Client: My target is a YCII-related domain-containing protein from Actinomycetes, possibly just one domain of it.

Target sequence: MPEYVFLLLGDEAQDEALSPQEWEEAFAAHGAFSEEVARRGAEITGGQALMPTSTATTVRFEGGEAVGVTDGPFVELKEALGGFYVIRCRDLDQALELARLVPMGSGGVEVRPVMGEDHRG

Starting nanobody: QVQLQESGGGLVQAGGSLRLSCAASGTGFGPYIMGWYRQAPGKEREFVATINFGGGTDYADSVKGRFTISRDNAKNTVYLQMNSLKPEDTAVYYCAVIIFDFGPNLSKYEYWGQGTQVTVSS

Co-folded model of the target and the binder:
């Protein structure tokens, strides 16, 4: 089965404002999502939540050489990358069905096929 | 190893104030959520206040308006300013750190300090 990356792009300020109780609820919701992925015959093969973009450092390259190091994410976007999943499933249609189930308060889930895997059902 | 060291407890008269602090070490990057819980004699440990890395807070109803939680991310330290103390605030106060790992196996890690005694006399 092909693999897809799910990039979770959301409102970082809202995430940083969550209470510990709300973080517990978010954690449980992601657990429920994981169980539903398995119930539908798919598999989470990778994933992580990320620390805020304030902890990021970017190394930039020109002509194959590292030429600079800057604080912050590579691109400052309204929605920031907060985490990702790698999901093995039947096809893009199933990947999109599963993406609708990701517990997101706002923003979106970018679904992209993983290179080198079977991407067709 | 994650280690938590509380300080600032003691004996105080009702209406008084205390400031607790807790320094965390061994976490790597700073812990995502830090907080305070308390346990009075013969009672279960109860939630007092928590603060996330970005400054979002939550308080038990019994302490709202009297207690203020804050953190210094550079020092990986959490503070609890306790004002207008009452005899019912008497307890051992525990520092806690909660780390959520959203990896494929989803894990929650809870770390606790040894506690610091707060006694509020009538």
């Amino acid at each position: 089965m092909p693999e897809y990356v799910f990039l979770l792009l959301g409102d970082e300020a809202q995430d940083e404002a969550l209470s510990p109780q709300e973080w517990e609820e978010a954690f449980a919701a992601h657990g429920a999502f994981s169980e539903e992925v398995a119930r539908r015959g798919a598999e989470i093969t990778g994933g992580q939540a990320l620390m805020p973009t304030s902890t990021a450092t970017t190394v930039r390259f020109e002509g194959g050489e590292a030429v600079g190091v800057t604080d912050g994410p590579f691109v400052e976007l309204k929605e920031a990358l907060g985490g990702f999943y790698v999901i093995r499933c039947r096809d893009l249609d199933q990947a999109l069905e599963l993406a609708r189930l990701v517990p997101m308060g706002s923003g979106g889930v970018e679904v992209r096929p993983v290179m080198g895997e079977d991407h067709r059902g | 190893q994650v280690q938590l060291q509380e300080s600032g407890g003691g004996l105080v008269q009702a209406g008084g104030s205390l400031r607790l602090s807790c320094a965390a070490s061994g976490t790597g990057f700073g812990p995502y959520i830090m907080g305070w819980y308390r346990q009075a004699p013969g009672k279960e440990r109860e939630f007092v206040a928590t603060i996330n890395f970005g400054g979002g807070t939550d308080y038990a109803d019994s302490v709202k308006g009297r207690f203020t939680i804050s953190r210094d991310n550079a020092k990986n330290t959490v503070y609890l300013q306790m004002n207008s103390l009452k005899p019912e605030d008497t307890a051992v106060y525990y520092c806690a750190v909660i780390i959520f790992d959203f990896g494929p196996n989803l894990s929650k890690y809870e770390y606790w300090g040894q506690g610091t005694q707060v006694t509020v006399s009538s």

How does the nanobody sit?

Consultant: All structures and binding changes here come from a computer model's assessment of predicted interfaces, not from measurement. Numbering is sequential along each chain, with no antibody scheme.

The binder's CDR3 lays Phe100, Phe102, Leu106 and Lys108 around Phe27 on a target helix, and Lys108 forms a salt bridge with target Glu24. Binder Asp101 and Pro104 reach a target strand at Gln48 and Gly46. In CDR1, Tyr32 rests against target Trp23 and Met51. Binder Ile33 and Thr50 meet target Pro20, while Asn52 in CDR2 hydrogen-bonds to the backbone of target Glu16 and Leu18.

Client: What does p.Gly103Ser do in the binder's CDR3?

Consultant: It is predicted to be neutral. Glycine only grazes target Gly47 and Gln48, whereas serine packs against Gln48. Binder Asp58 gains a hydrogen bond to the backbone of target Gln21, but Pro104 and Lys108 lose their packing, so the effects may cancel. The starting sequence remains the working design.

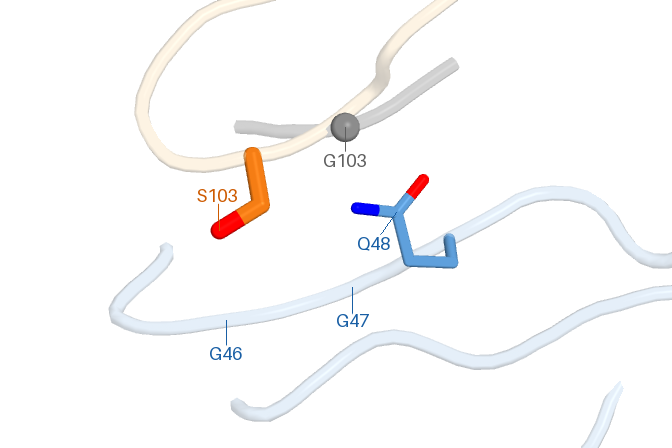
Binder p.Gly103Ser near target Gly46, Gly47 and Gln48, with the old side chain gray, the new one orange and target residues blue. Throughout, dashed lines are the polar contacts of just the one model drawn; only those that persist from model to model count as bonds in the text.

Client: And reversing a CDR3 charge with p.Lys108Glu?

Consultant: The mutant is about as likely to bind, by the model, and is not kept. The salt bridge gives way to a like charge near target Glu24, while packing on Phe27 persists. Lysine's bridge therefore seems dispensable.

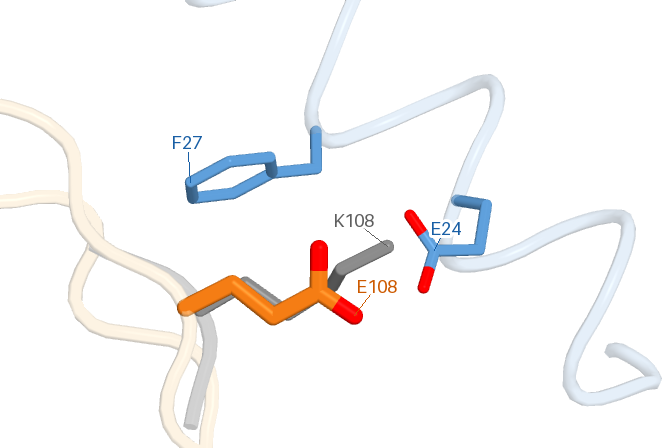
Binder p.Lys108Glu beside target Glu24 and Phe27.

Client: What about p.Pro104Asp in the same loop?

Consultant: That is predicted to destabilize the complex, so proline stays. It lies against target Gly46, and the mutant has no reliable pose. Aspartate may loosen the loop or bring charge to a spot that suits a nonpolar ring.

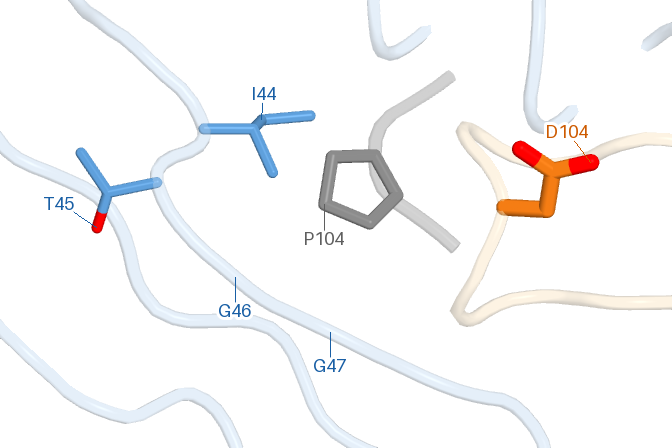
Binder p.Pro104Asp, overlaid on the earlier pose, near target Ile44 to Gly47.

Client: How does p.Lys108Ile fare?

Consultant: It is predicted to be deleterious and is dropped. The model cannot place this mutant confidently, so its contacts are unknown. Since glutamate is tolerated, isoleucine's branched, nonpolar shape is a likelier cause than the lost positive charge.

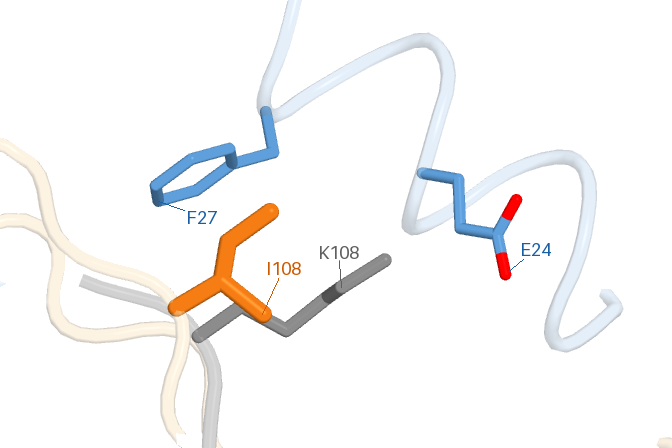
Binder p.Lys108Ile with target Glu24 and Phe27.

Client: And p.Leu106Ile, also in CDR3?

Consultant: The prediction is neutral. Both isomers cover target Phe27 and Gly31, suggesting that either nonpolar shape fits. The bond from binder Asp58 to target Gln21 appears again, but the working design keeps leucine.

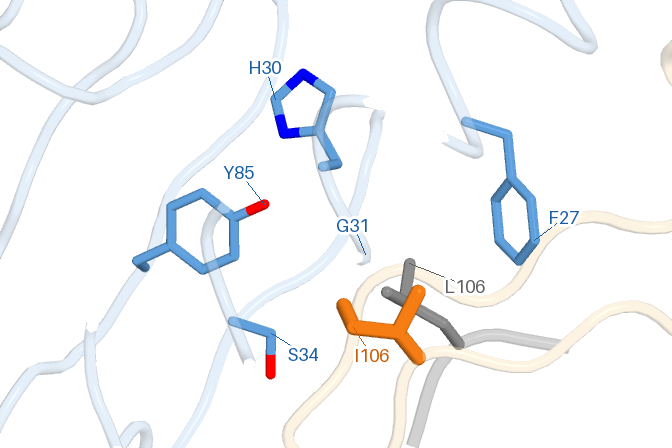
Binder p.Leu106Ile among target Phe27, His30, Gly31, Ser34 and Tyr85.

Client: What happens with p.Phe100Gln in that loop?

Consultant: Binding becomes less likely, by the model. Phenylalanine packs against target Glu24 and Phe27, and with glutamine no dependable pose emerges. A flexible amide probably cannot replace the ring's broad nonpolar face, so Phe100 stays.

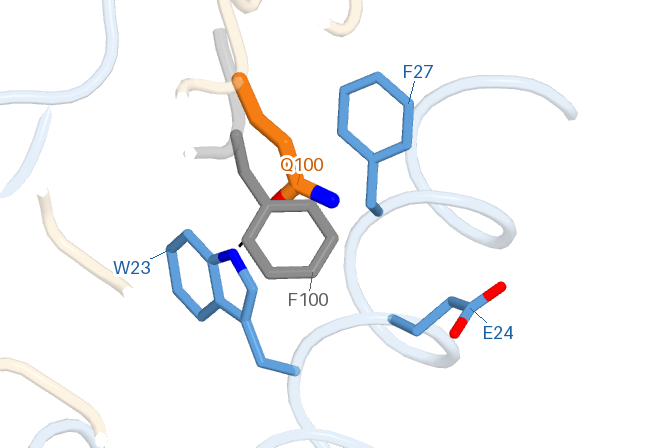
Binder p.Phe100Gln near target Trp23, Glu24 and Phe27.

Client: What does p.Lys108Tyr give?

Consultant: Predicted stability is essentially unchanged. Tyrosine gives up the bridge to target Glu24 but still leans on Phe27, which a flat ring can plausibly do as well as lysine's chain. It is not adopted.

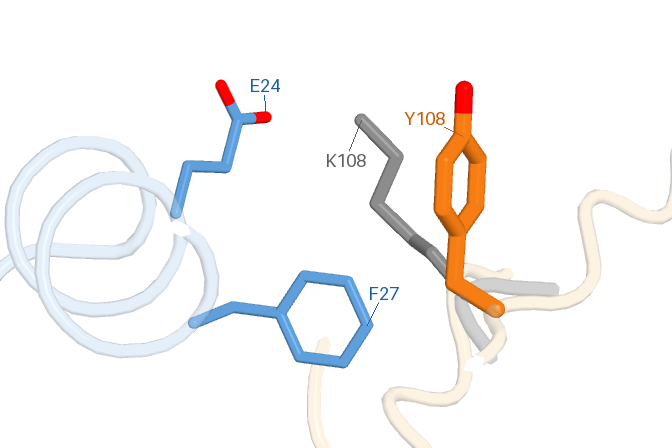
Binder p.Lys108Tyr next to target Glu24 and Phe27.

Client: In CDR1, what about p.Tyr32Asn?

Consultant: It is predicted to destabilize the complex and is set aside. Tyrosine spans target Trp23 and Met51, while the mutant's placement is uncertain. Asparagine may be too short to cover that surface.

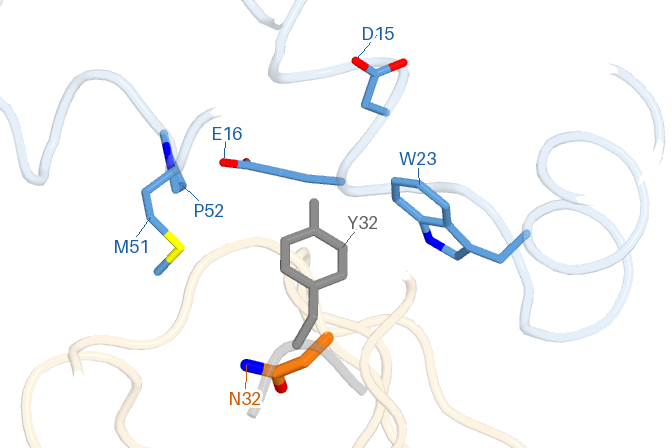
Binder p.Tyr32Asn near target Glu16, Trp23 and Met51.

Client: And p.Lys108Arg?

Consultant: This change is predicted to stabilize the complex, and it enters the working design. Like lysine, arginine bridges to target Glu24 and packs on Phe27. Its flat, charged guanidinium group may serve both partners better. Binder Asp58 also bonds to target Gln21, but that occurs in neutral mutants too, so it is a weak explanation.

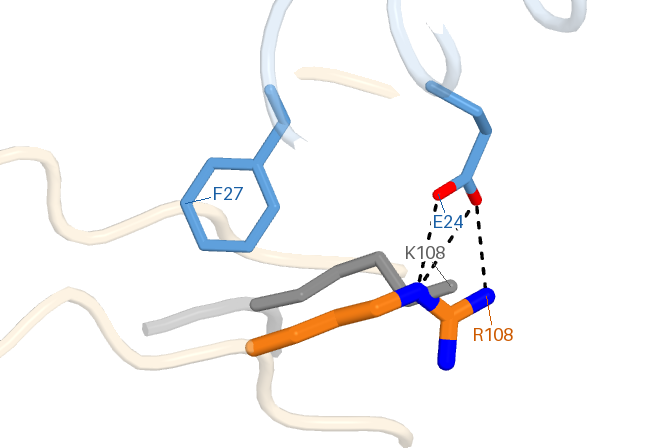
Binder p.Lys108Arg alongside target Glu24 and Phe27.

Client: What about p.Tyr32Arg/p.Ile99Val, in CDR1 and CDR3?

Consultant: The pair is predicted to be beneficial, and both changes are carried forward. Arg32 keeps tyrosine's contact with target Trp23 and trades Met51 for a salt bridge to Glu16. Binder Gly54 gains a backbone hydrogen bond to that glutamate, and Ile33 now touches target Glu24. Neither isoleucine nor valine at 99 contacts the target consistently. The new bridge is a plausible cause, but the changes come together, so neither can take the credit.

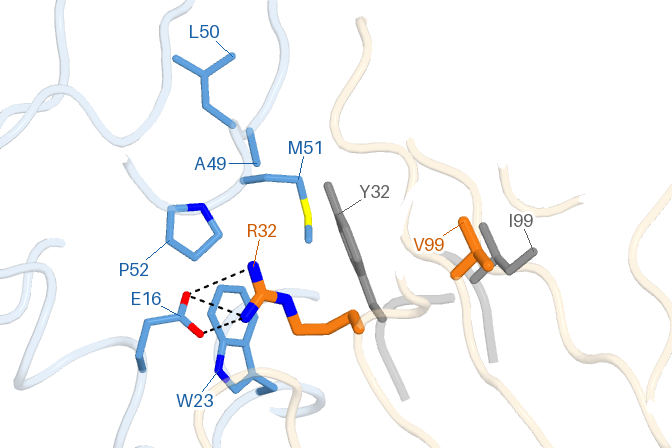
Binder p.Tyr32Arg/p.Ile99Val, with target Glu16, Trp23 and Ala49 to Pro52.

Client: From there, what does p.Arg108Leu do?

Consultant: The mutant is far less likely to bind, by the model, so arginine stays. Leucine still reaches target Phe27, but the bridge to Glu24 goes, as does binder Ile33's contact with that residue. Together with isoleucine, this suggests that branched hydrocarbon side chains suit the position poorly.

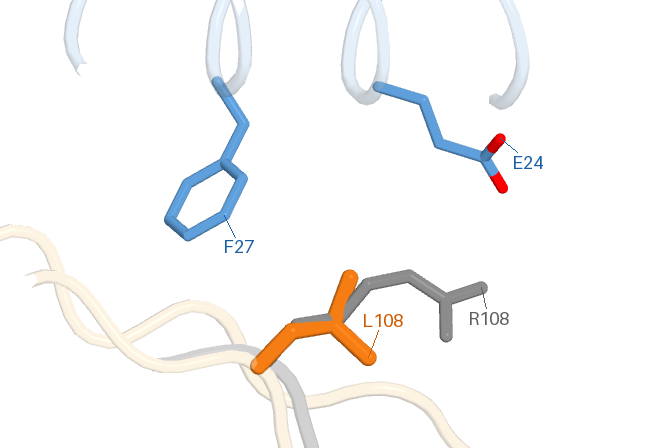
Binder p.Arg108Leu facing target Glu24 and Phe27.

Client: And p.Arg32Ser?

Consultant: It is predicted to be deleterious and is not kept. Serine makes no lasting contact, giving up both target Glu16 and Trp23, and binder Gly54 loses its hydrogen bond. Binder Pro31 moves against Trp23, apparently without compensating. Position 32 seems to need reach.

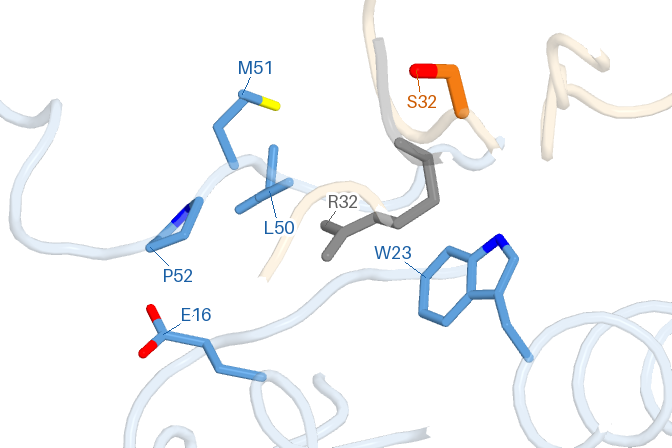
Binder p.Arg32Ser near target Glu16, Trp23 and Met51.

Client: In CDR2, how does p.Asn52Ala fare?

Consultant: It is more likely to bind, by the model, and becomes the working design. Alanine keeps asparagine's packing on target Pro20 but loses the hydrogen bonds to the backbone of Glu16 and Leu18. Binder Gly54's bond and Phe102's contact with target Gln48 also go. These losses do not explain the gain, though asparagine's bonds may not repay the cost of stripping water from its amide.

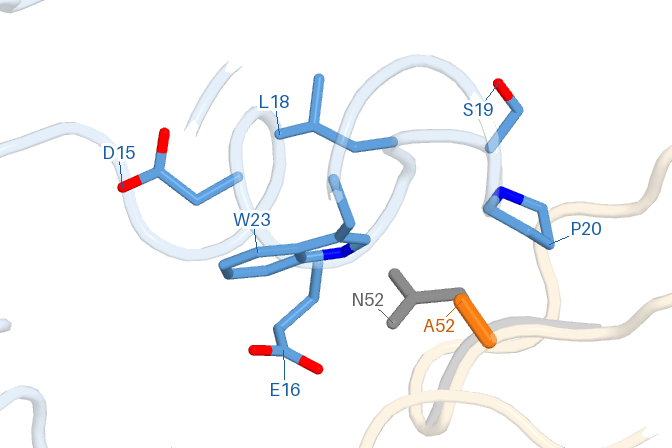
Binder p.Asn52Ala near target Glu16, Leu18 and Pro20.

Client: What about p.Phe100Lys?

Consultant: That is predicted to destabilize the complex severely, and Phe100 is retained. In the working design, the ring touches target Trp23, Glu24 and Phe27. Lysine bridges to Glu24 and keeps Phe27 but loses Trp23. Binder Arg108 comes off Phe27, while Phe53 gains target Thr55. As with glutamine, the missing aromatic bulk probably matters, and a salt bridge does not make up for it.

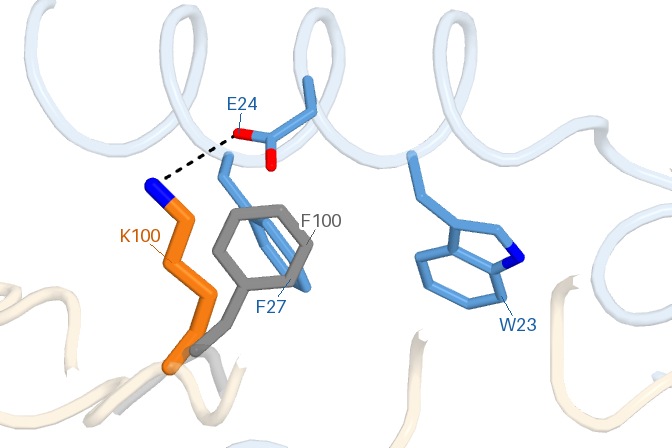
Binder p.Phe100Lys with target Trp23, Glu24 and Phe27.

Client: And p.Ser107Lys, in CDR3?

Consultant: The model predicts a neutral effect. Both residues merely brush target Phe27, so this side chain probably contributes little. Serine stays.

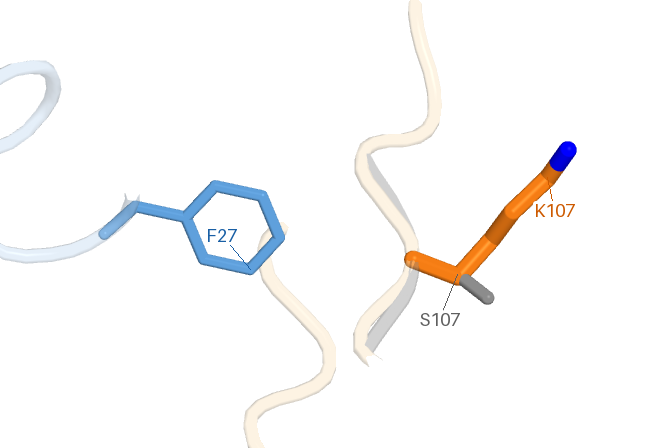
Binder p.Ser107Lys near target Phe27.

Client: What does p.Ile33Pro/p.Ile51Ser do across CDR1 and CDR2?

Consultant: The combination is predicted to be strongly deleterious and is discarded. Ile33 packs on target Pro20 and Glu24, whereas proline meets Ser19, Pro20 and Trp23. Ser51 loses isoleucine's faint touch on Pro20. Binder Pro31 gains target Pro52, and Phe53 swaps target Met51 for packing and a backbone bond with Glu16. Meanwhile, binder Arg32 loses its salt bridge and Ala52 leaves target Pro20. Either change could be reshaping the loops.

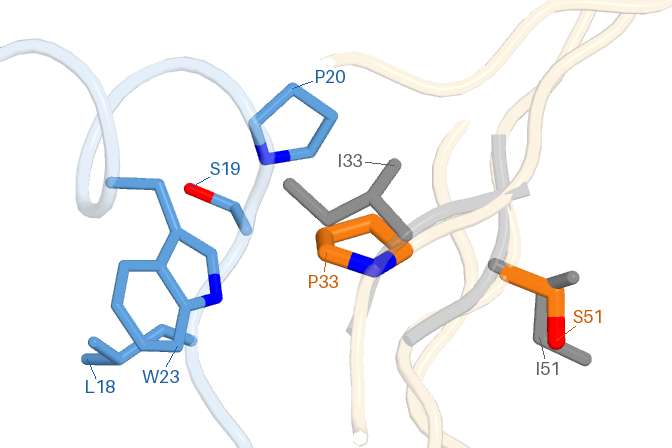
Binder p.Ile33Pro/p.Ile51Ser near target Leu18, Ser19, Pro20 and Trp23, with the old binder overlaid on the new pose.

Client: And p.Arg32Asn/p.Ala52Lys?

Consultant: Binding is much less likely, by the model, so neither change is kept. Asn32 loses arginine's hold on target Glu16 and Trp23. Lys52 exchanges alanine's contact with Pro20 for packing on Glu16 and hydrogen bonds to the backbone of Glu16 and Leu18. Binder Ile33 picks up target Trp23. The loss fits the other short residues at 32, but lysine's share cannot be separated.

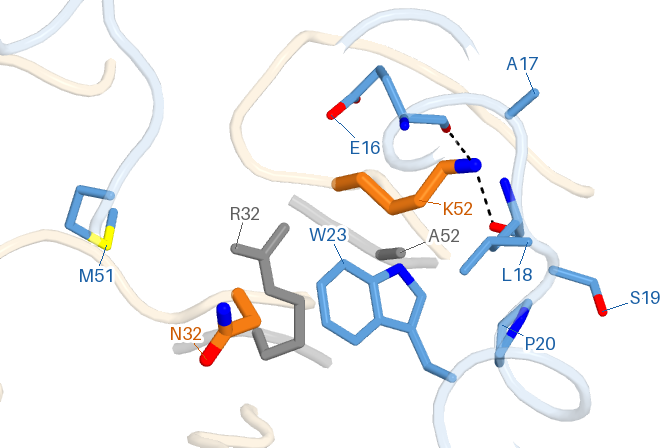
Binder p.Arg32Asn/p.Ala52Lys near target Glu16, Leu18, Pro20 and Trp23.

Client: Which design is best overall?

Consultant: The one carrying p.Tyr32Arg/p.Asn52Ala/p.Ile99Val/p.Lys108Arg. By the model, it is far more likely to bind than the starting nanobody, and its interface is predicted with confidence.

Final sequence: QVQLQESGGGLVQAGGSLRLSCAASGTGFGPRIMGWYRQAPGKEREFVATIAFGGGTDYADSVKGRFTISRDNAKNTVYLQMNSLKPEDTAVYYCAVIVFDFGPNLSRYEYWGQGTQVTVSS

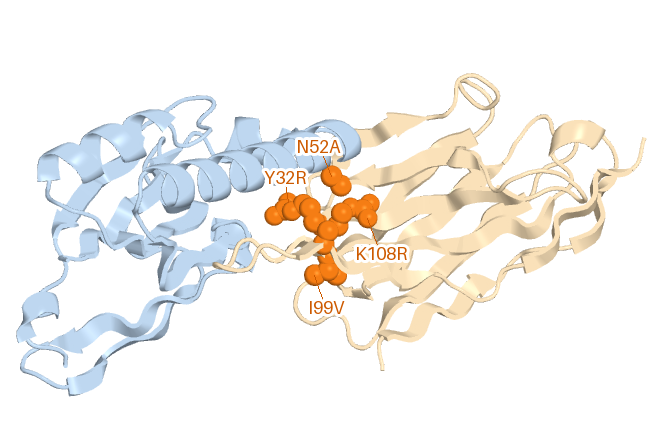
The final complex, with the target pale blue, the binder pale orange and side chains that differ from the start as orange spheres.

Client: So what does this target want from a binder?

Consultant: The predictions favor nonpolar cover for the target helix around Trp23 and Phe27. That means an aromatic ring at binder position 100, with Phe102 nearby, and leucine or isoleucine at 106. They also favor arginines at 32 and 108, each pairing with a target glutamate (Glu16 and Glu24) while packing on an aromatic residue (Trp23 and Phe27).

Small Ala52 is preferred against target Pro20, alongside binder Ile33 and Thr50, and binder Pro104 suits target Gly46. Binder Phe53 on target Met51 and Pro52, and binder Asp101 bonded to target Gln48, also support the modelled interface, though neither is varied. Binder positions 103 and 107 tolerate the changes tried.

The predictions disfavor short polar residues at 32, glutamine or lysine at 100, aspartate at 104, leucine or isoleucine at 108, and Pro33 combined with Ser51. An added hydrogen bond or salt bridge is no guarantee of better predicted binding, especially when it displaces packing.